The target is an addiction module toxin of the RelE/StbE family.

Target sequence: MMELHWTTHAIQDREAIYDYIEANNPSAALALDELFAEKAARLINQPSLGRPGRVPGTREWVAHQNYILVYDVVGRSVRMLRILHAARQWPP

Starting nanobody, numbered sequentially along the chain: EVQLVESGGGLVQPGGSLRLSCAASGFTLSSYNMGWFRQAPGQEREFVAWIERIGGLKYYSDSAKGRFTISRDNAKNTVYLQMNSLKPEDTGVYFCAKARGISIGSLSKLSWGQGTQVTVSS

A model of the two together, with the target as the first chain:
Amino acid sequence: MMELHWTTHAIQDREAIYDYIEANNPSAALALDELFAEKAARLINQPSLGRPGRVPGTREWVAHQNYILVYDVVGRSVRMLRILHAARQWPP
Amino acid sequence: EVQLVESGGGLVQPGGSLRLSCAASGFTLSSYNMGWFRQAPGQEREFVAWIERIGGLKYYSDSAKGRFTISRDNAKNTVYLQMNSLKPEDTGVYFCAKARGISIGSLSKLSWGQGTQVTVSS
């Protein structure tokens, strides 16, 4: 059975996004963060939903209109690596 | 009345174990993200462990990884922190906290219990 793991960087990305949106719209911030958690959980059963990512060995899933989930699969783990704004250049 | 009540702290020798409990009342535990934080004298509260409401995923600080385990029992409305291989630097007051969103670095967005003292000393 696959396991889901959120790396420190991915958690920092989630918190930064949450804090930015909550400043003006607490309900939207919460809904979006819950969406990230729900979408990431789907990767446990469907790890191929993302396409090969811009960094070799990673995959990217446009799970929201404005955000991309970056992850990889190592052994039994789906590892959430980053959450990027869709227009953002990454890696810098 | 919304309350978080920590218990299970105490004095323990290095290498020992403690299990902290956080009894929640006045709200449904499964509706919130929950965490444990600690505060040593003269320092700010620091993150220890977190458990998400959705999916039950767990996160740990670098100092807690491999030694501490957060868990929740929604039927008992209680969150636990199992602490093994305790070290003197783990000494402090341990606080249970709840939040609607992810709030590991934003301490002002958390709702806190009163704390339970953990002392690790020879």

All structures and binding effects described here come from computation rather than measurement.

The first round pairs G101M with I104Y in the binder's CDR3, and predicted binding is far weaker. Beforehand, G101 grazes target Y18 and L30, and I104 makes a backbone hydrogen bond to target E15. The variant cannot be placed reliably. The larger side chains may crowd the loop, but neither swap can be blamed alone.

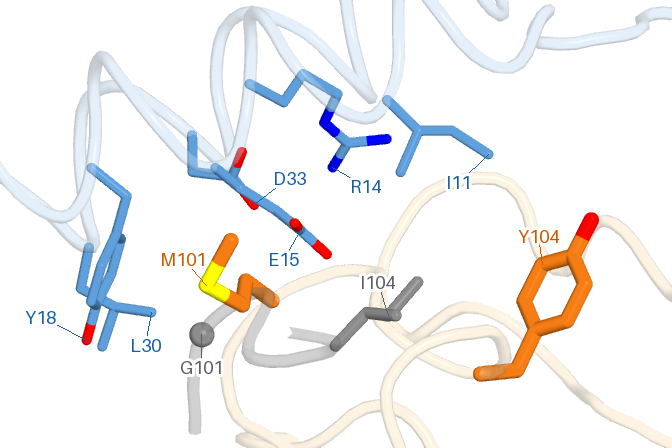
G101M and I104Y near target I11, R14, E15, Y18, L30 and D33, with old side chains gray, new ones orange and target residues blue. In every panel, a dashed line is a polar contact in that particular model; the text follows the consensus of the predictions, so the two can differ.

Next, G105Y and S106N in CDR3 are predicted to improve binding. Both positions keep their backbone hydrogen bonds to target E15, and N106 bonds to target D19 as the serine did. Y105 adds packing against target T8, I11, Q12 and E15, which plausibly outweighs a lost contact between binder I102 and target Y18, though the swaps are not tested separately. Both enter the running best.

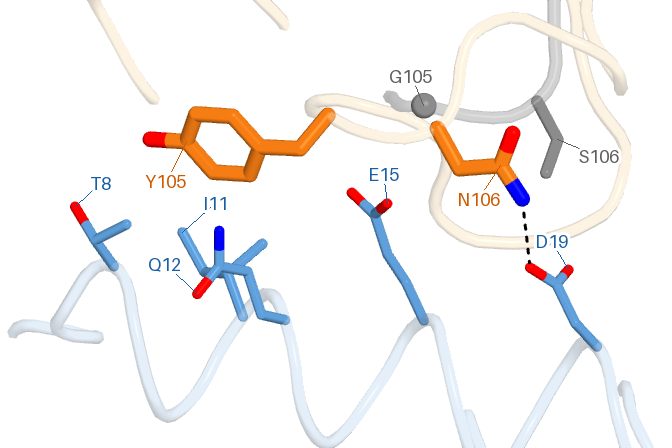
G105Y and S106N with target T8, I11, Q12, E15 and D19.

L57I, in CDR2, leaves predicted affinity about the same. Leucine only brushes target L4 and W6, and isoleucine brushes L4 alone, so little seems to be at stake. L57 stays.

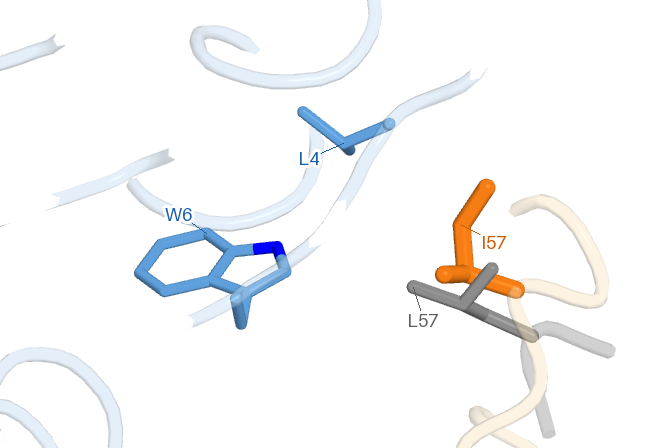
L57I beside target L4 and W6.

I104K is predicted to impair binding severely. In the running best, I104 rests against target I11 while keeping its backbone bond to E15. With lysine, no dependable binding arrangement emerges, perhaps because a long, charged side chain suits this hydrophobic contact poorly.

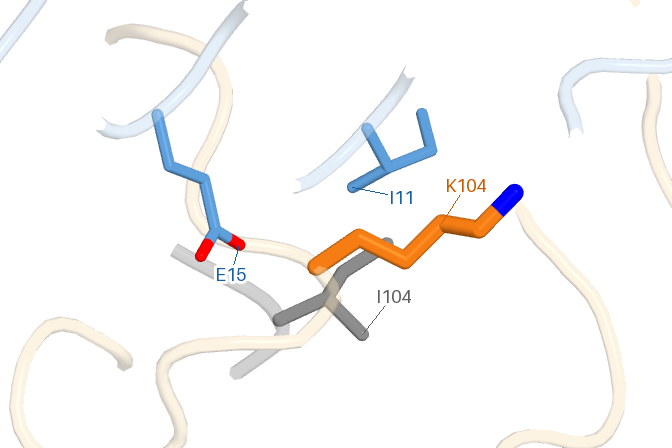
I104K with target I11 and E15.

The calculation strongly disfavors K109Y, farther along CDR3. Lysine forms salt bridges with target D19 and E22, whereas the tyrosine variant has no trustworthy placement. That leaves open whether the trouble lies in losing those bridges or in accommodating a bulky ring.

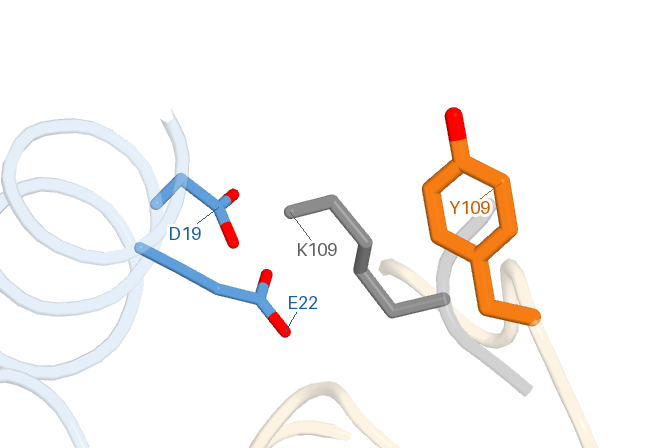
K109Y near target D19 and E22.

With I104Y on its own, predicted affinity is much lower. Isoleucine's contacts with target I11 and E15 again give way to an uncertain complex. Since an uncharged ring fares badly just as lysine does, size and shape probably matter here.

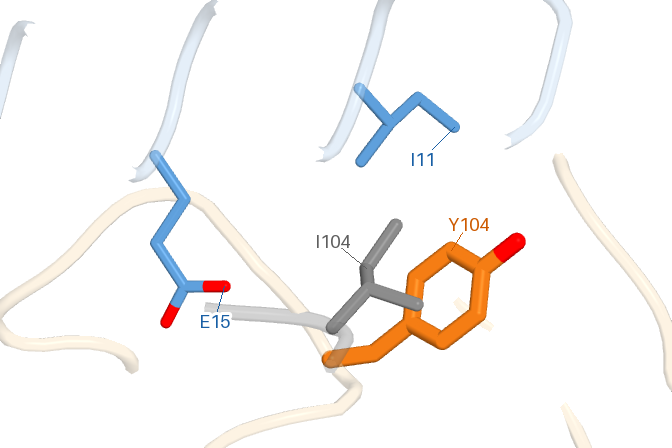
I104Y beside target I11 and E15.

Combining L57V with K109P makes no appreciable difference to predicted binding, and neither is kept. V57 loses the faint contact with target L4 and W6, while P109 gives up both salt bridges and only skims target D19. Unless the valine somehow compensates, those bridges are dispensable, which points to the ring as tyrosine's problem at 109.

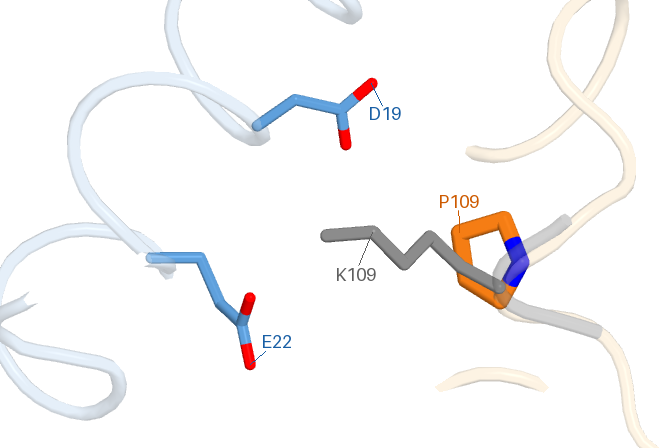
K109P with target D19 and E22.

Together, I102K and S103H in CDR3 are predicted to diminish binding. I102 packs against target I11, R14 and E15; lysine retains the first two but brings its positive charge close to R14. H103, replacing a serine that hardly reaches target E15, lies against E15 and Y18 and hydrogen-bonds to D19. Elsewhere, binder Y59 shifts its hydrogen bond from target R14 to W6, and binder K109 gains packing on target D19. Repulsion may outweigh the added contacts, although this round does not isolate it.

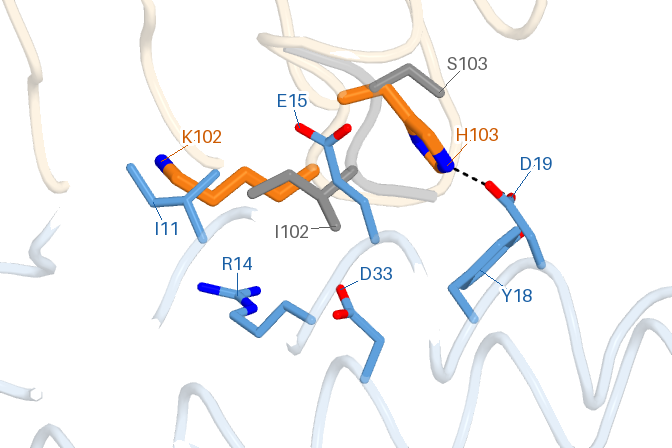
I102K and S103H among target I11, R14, E15, Y18, D19 and D33.

The next round joins I104K to K109N, and predicted binding is much weaker. The old side chains meet target I11 and the acidic pair D19 and E22, respectively; the new ones cannot be located with confidence. I104K alone is enough for such a drop, so this says little about asparagine.

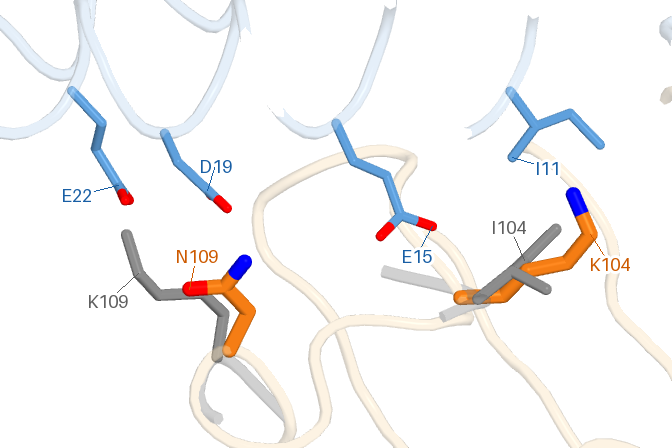
K109N and I104K laid onto the earlier design's pose, with target I11, E15, D19 and E22.

Y59F in CDR2, made with I104W, is heavily disfavored by the calculation. Y59 sits against target W6 and I11 and hydrogen-bonds to R14, and binder I104 also touches I11. No credible complex is found for the variant. An oversized tryptophan would fit the pattern at 104, but the two effects are not separated here.

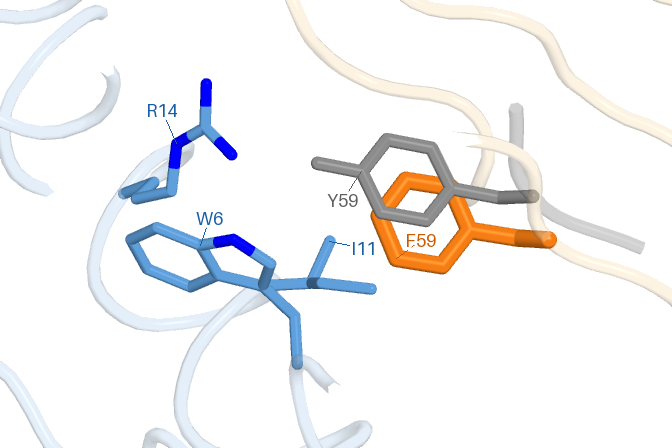
Y59F with target W6, I11 and R14.

G101V with I102Y lowers predicted affinity. Glycine's light touch on target Y18 and L30 and isoleucine's packing on target I11, R14 and E15 have no reliable counterparts, since the variant's position is uncertain. Both swaps add bulk, suggesting limited room under this stretch of CDR3.

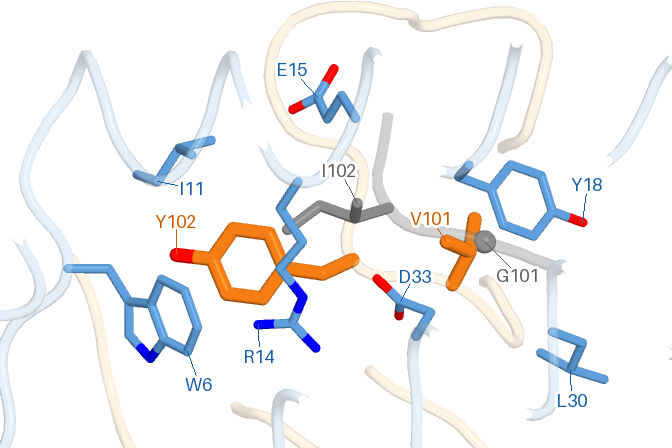
I102Y and G101V amid target W6, I11, R14, E15, Y18, L30 and D33.

After I54F in CDR2, predicted binding is essentially unchanged. Either side chain leans on target E34, and the ring finds no additional partner. The running best still carries only G105Y and S106N.

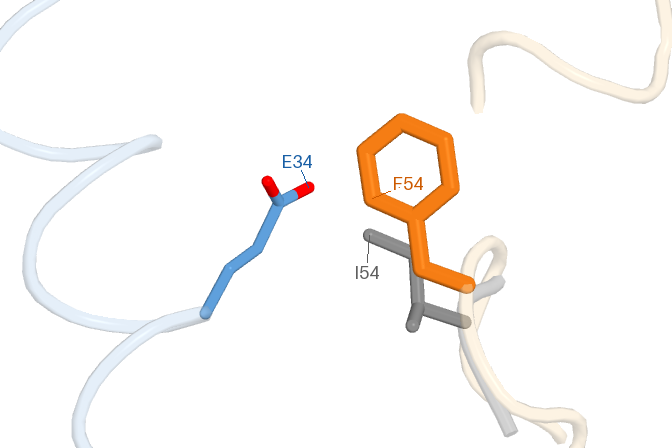
I54F beside target E34.

K109R is predicted to boost binding. Arginine keeps the salt bridge to target D19, drops the one to E22 and gains packing against Y18. Its flat guanidinium group suits both carboxylates and aromatic rings, which may explain the advantage over lysine. The swap is carried forward.

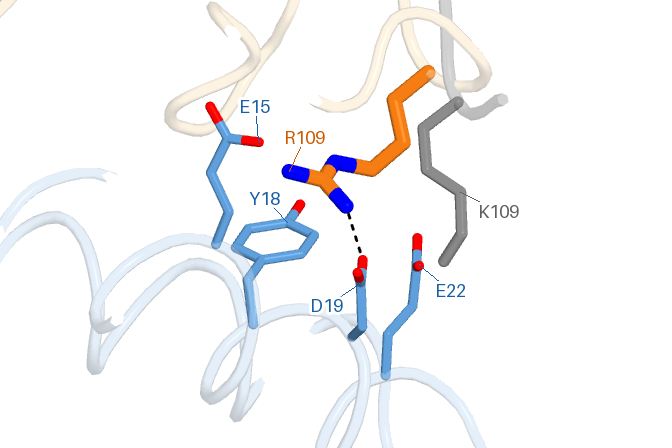
K109R with target E15, Y18, D19 and E22.

The CDR2 pair G55A and Y59F gives higher predicted affinity, and both join the running best. Position 55 has no lasting target contact before or after. F59 retains the packing on target W6 and I11 but loses the hydrogen bond to R14. These contacts do not explain the gain, and neither swap can take sole credit. The result does make I104W the likelier culprit in the earlier pairing with Y59F.

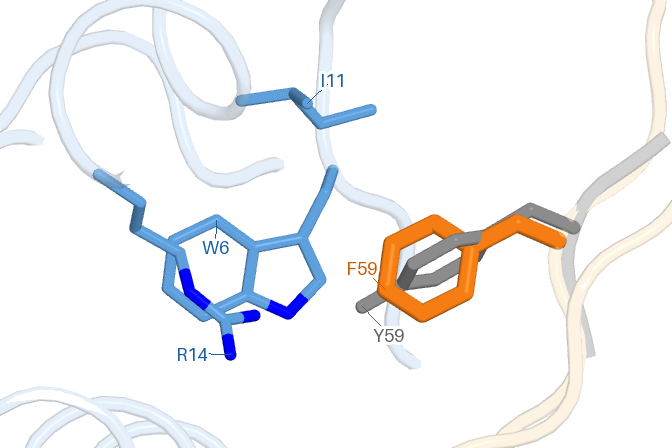
Y59F alongside target W6, I11 and R14.

R100W, in CDR3, is predicted to diminish binding sharply. Tryptophan contacts target L30 just as arginine does, but other contacts change: binder E52 comes close to the like-charged target D33, binder I102 loses target I11, and binder L57 settles against target W6. The rigid ring may push the nanobody into a less suitable position.

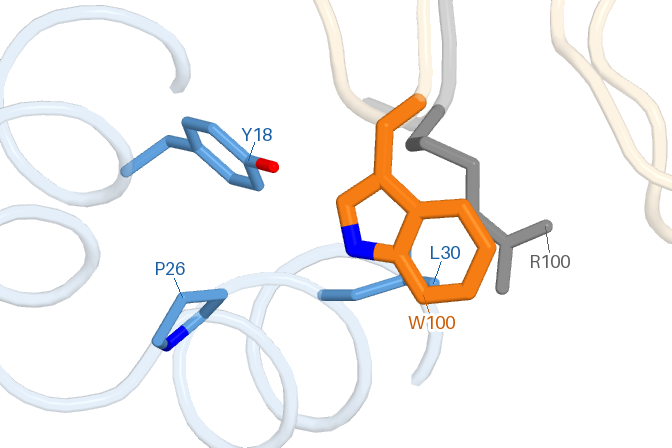
R100W near target Y18, P26 and L30.

With E52V in CDR2, predicted binding is far weaker. Glutamate forms a salt bridge with target R14, which valine cannot make, and the variant finds no convincing fit. The charge pair probably helps anchor the loop.

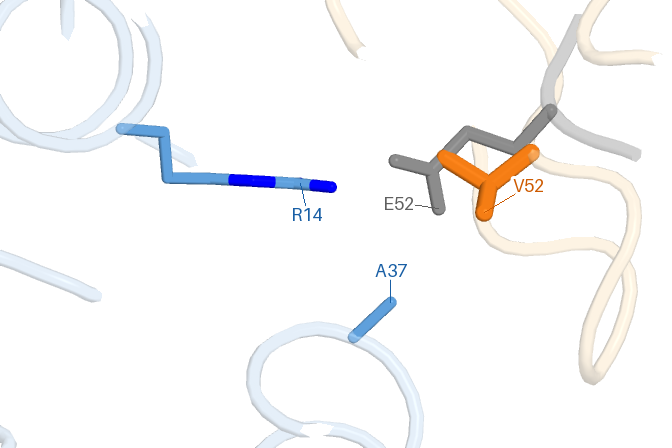
E52V with target R14 and A37.

The best design overall carries G55A, Y59F, G105Y, S106N and K109R. Its predicted binding is far stronger than that of the starting nanobody, though confidence in the modelled interface is moderate.

Final sequence: EVQLVESGGGLVQPGGSLRLSCAASGFTLSSYNMGWFRQAPGQEREFVAWIERIAGLKFYSDSAKGRFTISRDNAKNTVYLQMNSLKPEDTGVYFCAKARGISIYNLSRLSWGQGTQVTVSS

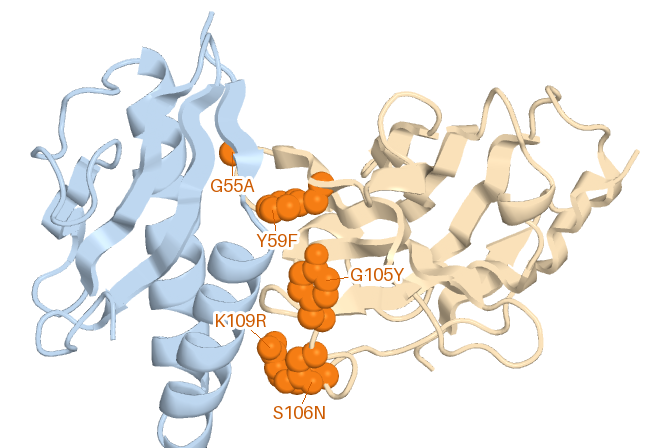
The final complex, with the target pale blue, the binder pale orange and side chains that differ from the start as orange spheres.

Against this largely helical site, the predictions favor a binder that covers target I11 with nonpolar surface and pairs with the surrounding charges. CDR3 supplies most of the contact. Isoleucines at 102 and 104 meet target I11, as does Y105, which also reaches target T8 and Q12 and is favored together with N106. Binder positions 104 to 106 hold target E15 through backbone hydrogen bonds, and N106 bonds to target D19. Arginine is preferred at 109, where it meets target Y18 and D19, although a positive charge there does not appear essential. It is also preferred to tryptophan at 100, beside target L30.

In CDR2, the predictions favor an acidic residue at 52 facing target R14, and phenylalanine at 59, introduced alongside A55, against target W6 and I11. Binder R53 forms a salt bridge with target E34 but is never varied. Positions 54 and 57 accept the hydrophobic swaps tried without predicted benefit.

The changes to avoid, by these calculations, are lysine or large aromatics at binder position 104, tyrosine at 109, tryptophan at 100 and valine in place of E52. Added bulk at 101 and 102, and a positive charge at 102 beside target R14, also look unfavorable, though that evidence comes only from paired swaps.